# Side-chain changes in a minibinder against a Chloroflexota protein

The target was a dinitrogenase iron-molybdenum cofactor biosynthesis domain-containing protein from Chloroflexota.

Target sequence: MMQMKTKVAIPTDDGLTISAHFGQAHFFKIVTLEEGNIESAEIREKAVHQHGQMPAEGGHPGQRMIESIADCQVLISGGMGSPVYQRAVNAGLQVILTRTQDIDTAVAAFQAGSLQNDPQLVHMH

Starting binder: PSERERERERERERRMKEREQLARLLVRDLRRKLRRFRRNGEPFSDDEFADFMRLLRILPRVRAEMRADAAAAAAEGAEEEQ

A model of the two together, with the target as the first chain:
């Protein structure tokens, strides 16, 4: 049974374009979709960029990034490192990596079922 | 007002709220970065400076968009009030 609402997280610095570097983005735009419509959207601070000090409780920077969107089901990014990619997948996120830069365009393509994942945008090194 | 016009108003309101939230968060992040630099006395690395400047350039664009949103909303309200 598919949920009626889907939360999509998108790393961004300007609320308009998808970051090509997941770890460097300062914010998430969170878009809540219901039956193919945008129900709401918000800008959320991205936890990993707080300061990079020692993890308080053993968390890796990638862990804190993914935990901050635990309420989401989909992550759309322009690129990300292999360790955090794997963590997102293990946390149950549907990860879509795309060369599309415009957030609105990518969300529309996702709603239409035409947003393709590009595995070459995972940084394997 | 048509259903299409009401949907456009809802979308405009969402965009305005998003821009206000982004502006607040940008200011907070920029101040945090600047405070860390001043407290430690350490210069930004080249990458940190580029990152700071990227965010600094975004803020005026967001504020300009907020002004445009307010002007458009005022124009539509005046038209509807006839």
């Amino acid at each position: 049974m598919m949920q009626m609402k889907t939360k999509v997280a998108i790393p961004t610095d300007d609320g308009l374009t998808i970051s090509a570097h997941f770890g460097q983005a300062h914010f998430f735009k969170i878009v809540t979709l219901e039956e193919g419509n945008i129900e709401s959207a918000e800008i959320r601070e991205k936890a990993v960029h707080q300061h990079g000090q020692m993890p308080a409780e053993g968390g890796h920077p990638g862990q804190r990034m993914i935990e901050s969107i635990a309420d989401c089901q989909v992550l759309i990014s322009g690129g990300m490192g292999s360790p955090v990619y794997q963590r997102a997948v293990n946390a149950g996120l549907q990860v879509i990596l795309t060369r599309t830069q415009d957030i609105d365009t990518a969300v529309a393509a996702f709603q239409a079922g035409s947003l393709q994942n590009d595995p070459q945008l995972v940084h394997m090194h | 007002p048509s259903e299409r016009e009401r949907e456009r108003e809802r979308e405009r309101e969402r965009r305005m709220k998003e821009r206000e939230q982004l502006a607040r968060l940008l200011v907070r992040d920029l101040r945090r970065k600047l405070r860390r630099f001043r407290r430690n006395g350490e210069p930004f690395s080249d990458d940190e400076f580029a990152d700071f400047m990227r965010l600094l350039r975004i803020l005026p664009r967001v504020r300009a968009e907020m002004r445009a949103d307010a002007a458009a909303a005022a124009a539509e309200g005046a038209e509807e009030e006839q």

The structures and binding effects described here, however plausible, are computed predictions and were not measured.

## 1. R15H/L25F/R32Y

When R15H/L25F/R32Y was introduced, the predicted verdict for binding was severe impairment. In the binder's first helix, R15 and R32 had formed salt bridges with target D104 and E45, while L25 lay against target F27 and I43. The variant could not be placed reliably; lost charge and added bulk were both possible causes.

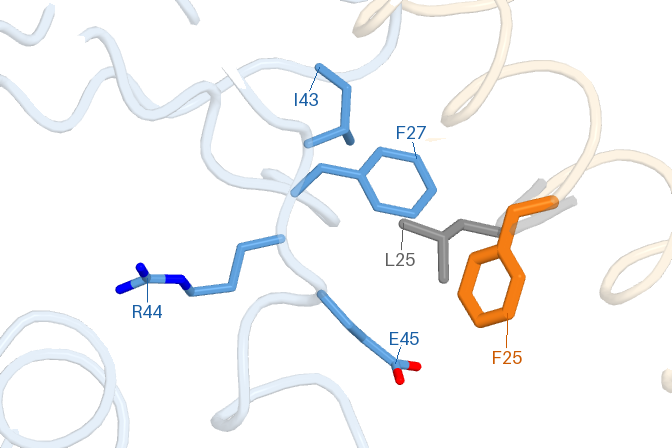
L25F overlaid on the earlier pose near target F27, I43 and E45, with the old side chain gray, the new orange and target residues blue. Throughout, dashed lines are the polar contacts of just the one model drawn; the text follows the consensus of the predictions, so the two can differ.

## 2. I58V

With I58V, the binder was predicted to hold the target more firmly. In the second helix, isoleucine had touched target loop residues D13 and D14, whereas valine touched only D14. Binder R61 gained a hydrogen bond to the target D14 backbone and contact with L16, perhaps because the smaller residue let the helix settle differently. This became the working design.

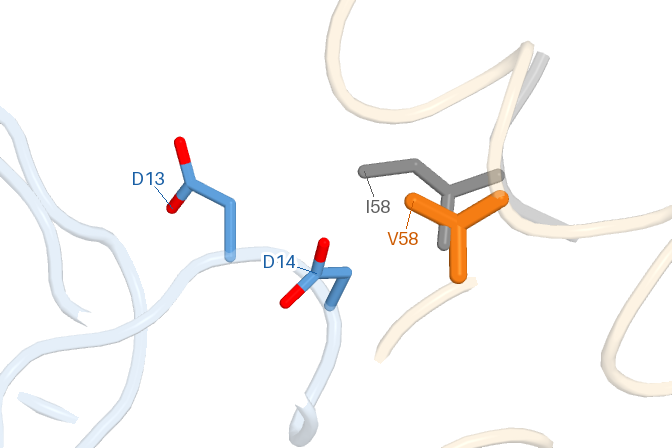
I58V beside target D13 and D14.

## 3. L26V/R28Q/R61S

Predicted binding, given L26V/R28Q/R61S, dropped sharply. V26 still met target F27, but Q28 lost the salt bridge to target E45, and S61 reached neither target D14 nor L16. Losing two long, charged side chains probably mattered, although their effects were not separated.

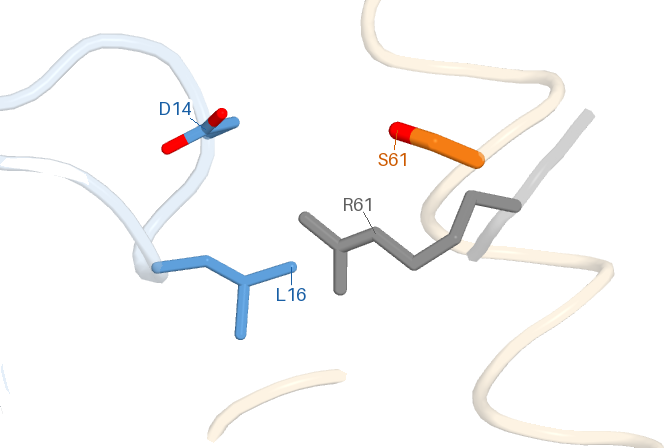
R61S near target D14 and L16.

## 4. K33Y/F37Y/V58I

K33Y/F37Y/V58I was predicted to strongly disfavor complex formation. Binder K33 had hydrogen-bonded to target H26, while F37 had no stable contact. No dependable binding mode emerged, which the return to I58 seemed unlikely to explain alone, since the starting binder had accommodated it.

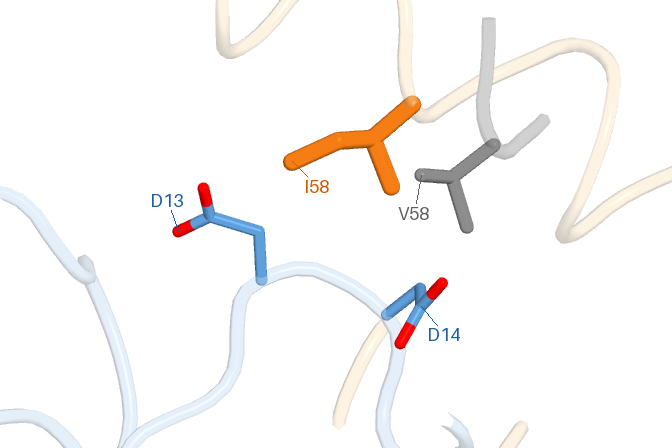
V58I beside target D13 and D14.

## 5. R14E/E18R/L25Q

On introducing R14E/E18R/L25Q, the computed verdict was a large impairment, and the binder's placement became uncertain. R14 had hydrogen-bonded to the target I38 backbone, and E18 had paired with target K29. In that arrangement, R18 would face a like charge and Q25 would bring a polar amide against hydrophobic target F27 and I43.

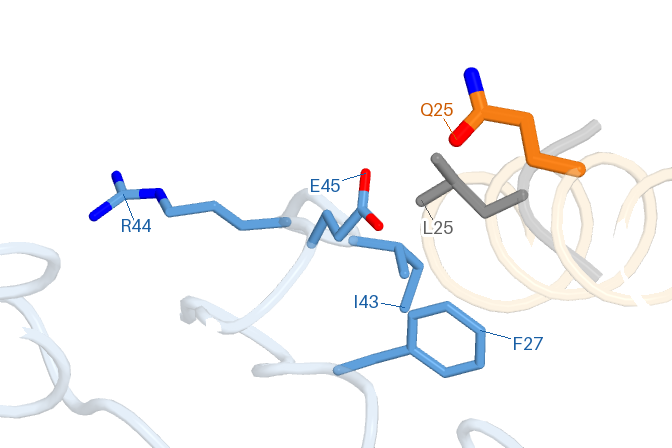
L25Q overlaid on the earlier pose near target F27, I43 and E45.

## 6. D51E

With D51E, the modelled binder held the target far less firmly. Glutamate kept the hydrogen bond to target H26 and added packing there, but binder R15 lost its salt bridge to target D104, and binder D29 left target F27. The extra methylene may have shifted the whole binder.

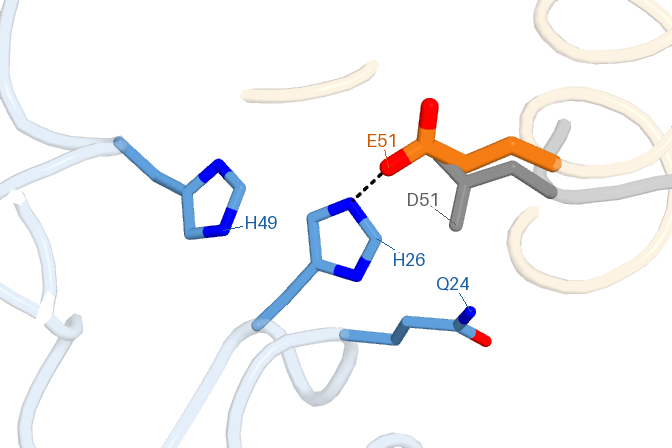
D51E near target Q24, H26 and H49.

## 7. R15K/K33Y/E80A

Given R15K/K33Y/E80A, predicted binding fell steeply. K15 preserved the salt bridge with target D104, and binder loop position 80 remained outside the interface. Y33 exchanged the hydrogen bond to target H26 for contact with target H51, a possible but unisolated cause.

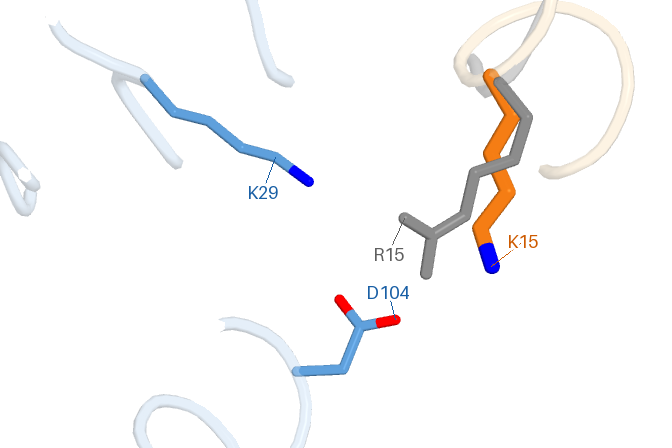
R15K near target K29 and D104.

## 8. K17R/E18V/F37Y

K17R/E18V/F37Y likely disfavored complex formation heavily, and the predicted arrangement was unreliable. Of the three binder residues, only E18 had steadily engaged the target, touching I43 and pairing with K29. Valine could not supply that charge, though F37Y, shared with variant 4, also remained suspect.

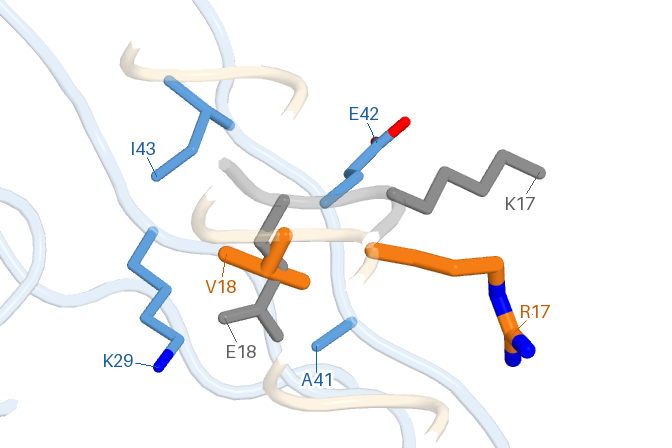
E18V and K17R near target K29, A41 and I43.

## 9. R14F

When R14F was introduced, the predicted result was impairment. Phenylalanine rested against target E39 and S40 but gave up arginine's packing and backbone hydrogen bond at target I38. This stretch of strand apparently suited a flexible hydrogen-bond donor better than a ring.

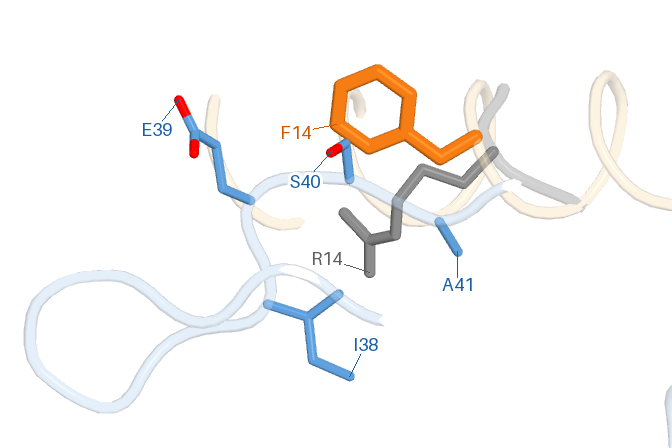
R14F beside target I38, E39 and S40.

## 10. L55I

With L55I, the binder was expected to hold the target much less firmly. Leucine had fitted against target D13 and H26, whereas the isoleucine variant found no trustworthy position. Because the residues are isomers, shape was the likely cause: branching nearer the backbone may have spoiled the fit.

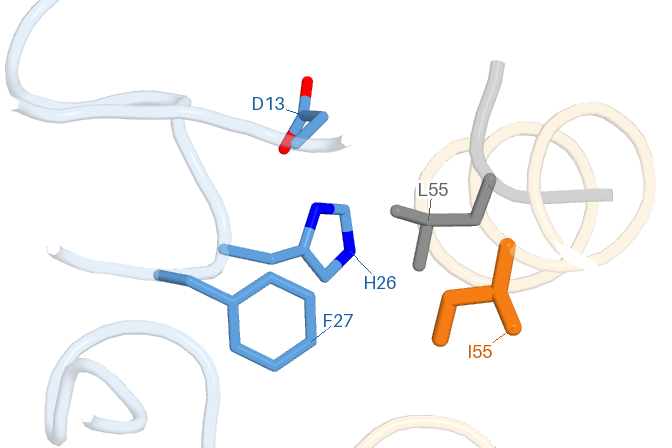
L55I near target D13, H26 and F27.

## 11. R14E/E18G/L55E

Computed binding, given R14E/E18G/L55E, dropped markedly. The binder adopted another orientation, with E14 out of contact, G18 grazing target D13 and D14, and E55 touching target E42 and hydrogen-bonding to the I43 backbone. In the former orientation, E55 would have faced acidic target D13, which may have encouraged the move.

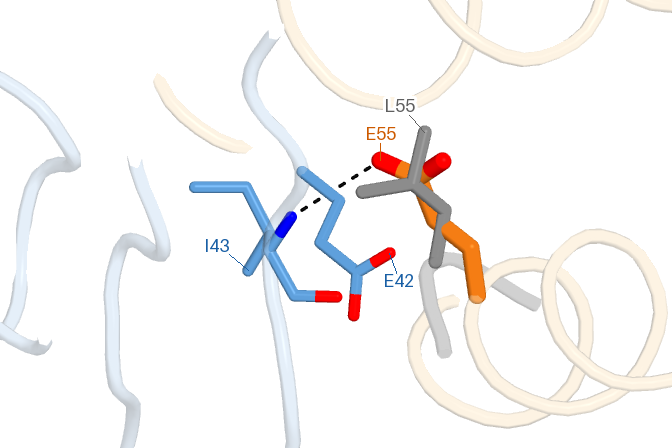
L55E near target E42 and I43, with the old binder overlaid on the new pose.

## 12. R28M

R28M was predicted to disfavor complex formation. Uncharged methionine lost the salt bridge to target E45 and made no lasting contact. A new hydrogen bond from binder R32 to the target H49 backbone apparently did not compensate.

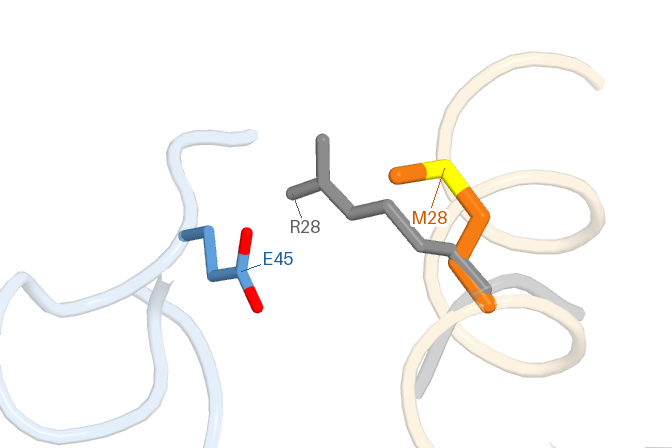
R28M near target E45.

## 13. Q21R/L22M/R54D

Introducing Q21R/L22M/R54D brought a severe predicted impairment, with no well-defined complex. Binder Q21 had hydrogen-bonded to the target I43 backbone, and L22 had nestled among target D14, F27 and I43. R54D replaced the salt-bridge partner of target D13 with a like charge, making repulsion one plausible contributor.

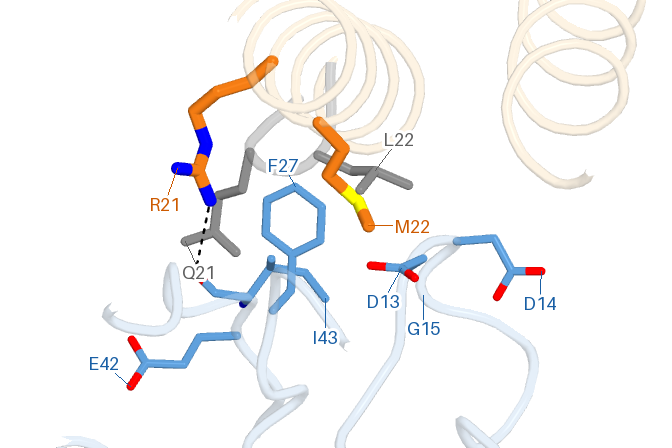
L22M and Q21R near target D14, F27, E42 and I43.

## 14. R15Y/L25M/R28Y

With R15Y/L25M/R28Y, the predicted hold on the target was far weaker. The binder's position was unresolved, but neither tyrosine could have replaced the salt bridges to target D104 and E45. Any effect of methionine against target F27 and I43 was therefore obscured.

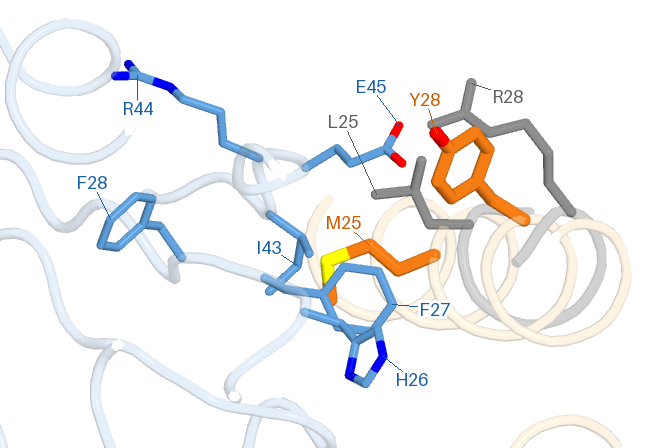
L25M and R28Y overlaid on the earlier pose near target F27, I43 and E45.

## 15. Q21F/R36Q/R61Y

Binding, given Q21F/R36Q/R61Y, was predicted to decline greatly, and no credible placement was found. R36 had lacked a steady contact, but Q21 and R61 had hydrogen-bonded to the target backbone at I43 and D14. Phenylalanine cannot make such a side-chain bond, and tyrosine may have lacked the right geometry.

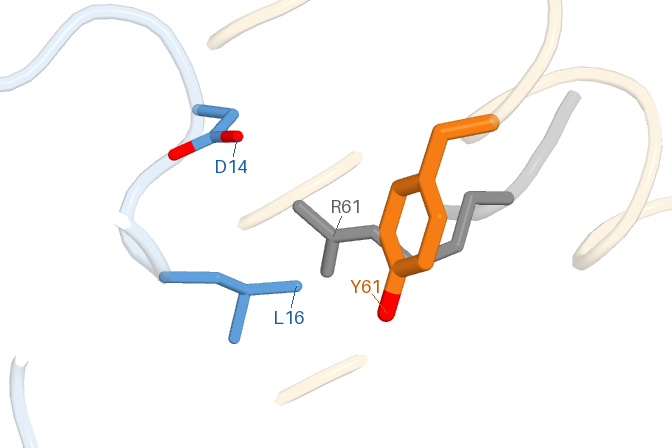
R61Y near target D14 and L16.

## 16. R15M/L25V/R54A

R15M/L25V/R54A likely worked strongly against complex formation, leaving the modelled orientation in doubt. The changes removed the binder's salt-bridge partners for target D104 and D13 and shortened the side chain covering target F27 and I43. Any of these losses could have contributed.

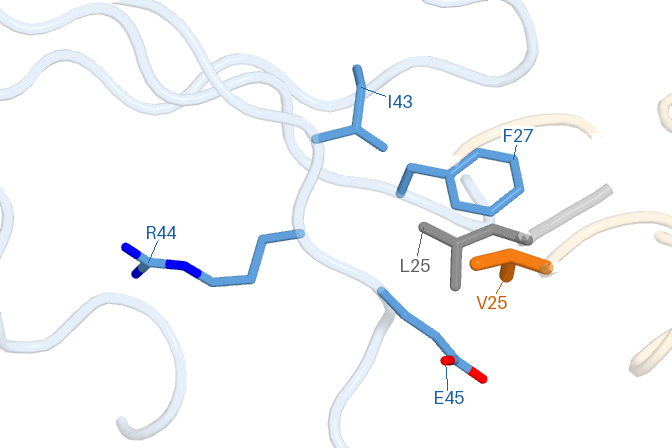
L25V near target F27, I43 and E45.

## 17. E3P/D29V/E42G

When E3P/D29V/E42G was introduced, the predicted verdict was improvement. Binder D29 had touched target F27 while lying near the like charge of target E45. Valine packed against both, and binder L25 gained contact with target R44. Binder positions 3 and 42 stayed outside the interface, so relief of repulsion was an attractive explanation, though D29V was never tested alone. All three changes entered the working design.

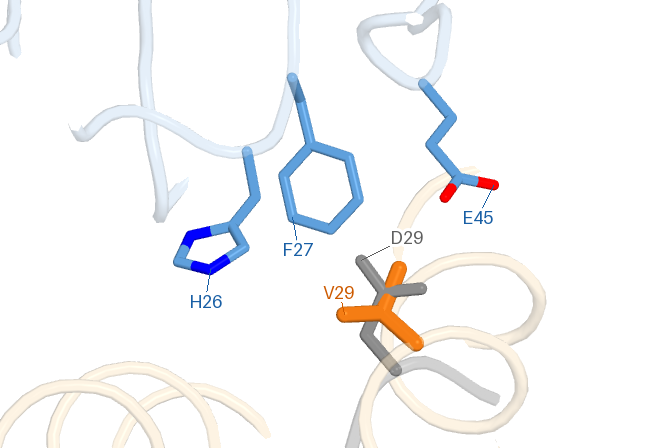
D29V near target H26, F27 and E45.

## What the predictions favored

The best design overall combined I58V with E3P/D29V/E42G and was predicted to bind far better than the starting binder, through a confidently modelled interface.

Final binder: PSPRERERERERERRMKEREQLARLLVRVLRRKLRRFRRNGGPFSDDEFADFMRLLRVLPRVRAEMRADAAAAAAEGAEEEQ

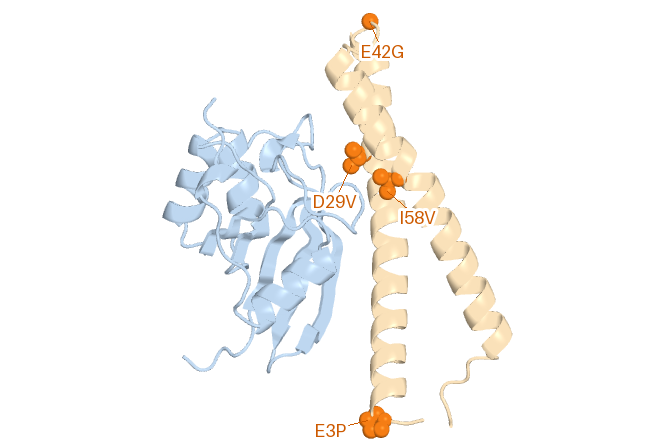
The final complex, with the target pale blue, the binder pale orange and side chains differing from the start as orange spheres.

The predictions favored a hydrophobic center on the first helix, with binder L22, L25, L26 and V29 covering target F27, and L22 and L25 also meeting target I43. On the second helix, they favored leucine at 55 against target D13 and H26, and the smaller valine at 58 against target D14.

Around these, the preferred designs matched charges: binder R15 with target D104, E18 with target K29, R32 with target E45, and R54 with target D13. R28 was also worth keeping, although its bridge to target E45 was not evident in the final model. Binder K33 and D51 hydrogen-bonded to target H26, Q21 and R61 bonded to the target backbone, and R14 lay along target I38 and S40.

The clearest changes to avoid were those tested singly: lengthening binder D51, moving the branch of L55, making R14 aromatic and neutralizing R28. More tentatively, since the evidence came from combined changes, the predictions favored keeping the remaining salt bridges and avoiding acidic side chains at binder positions 29, 54 and 55, which faced acidic target residues.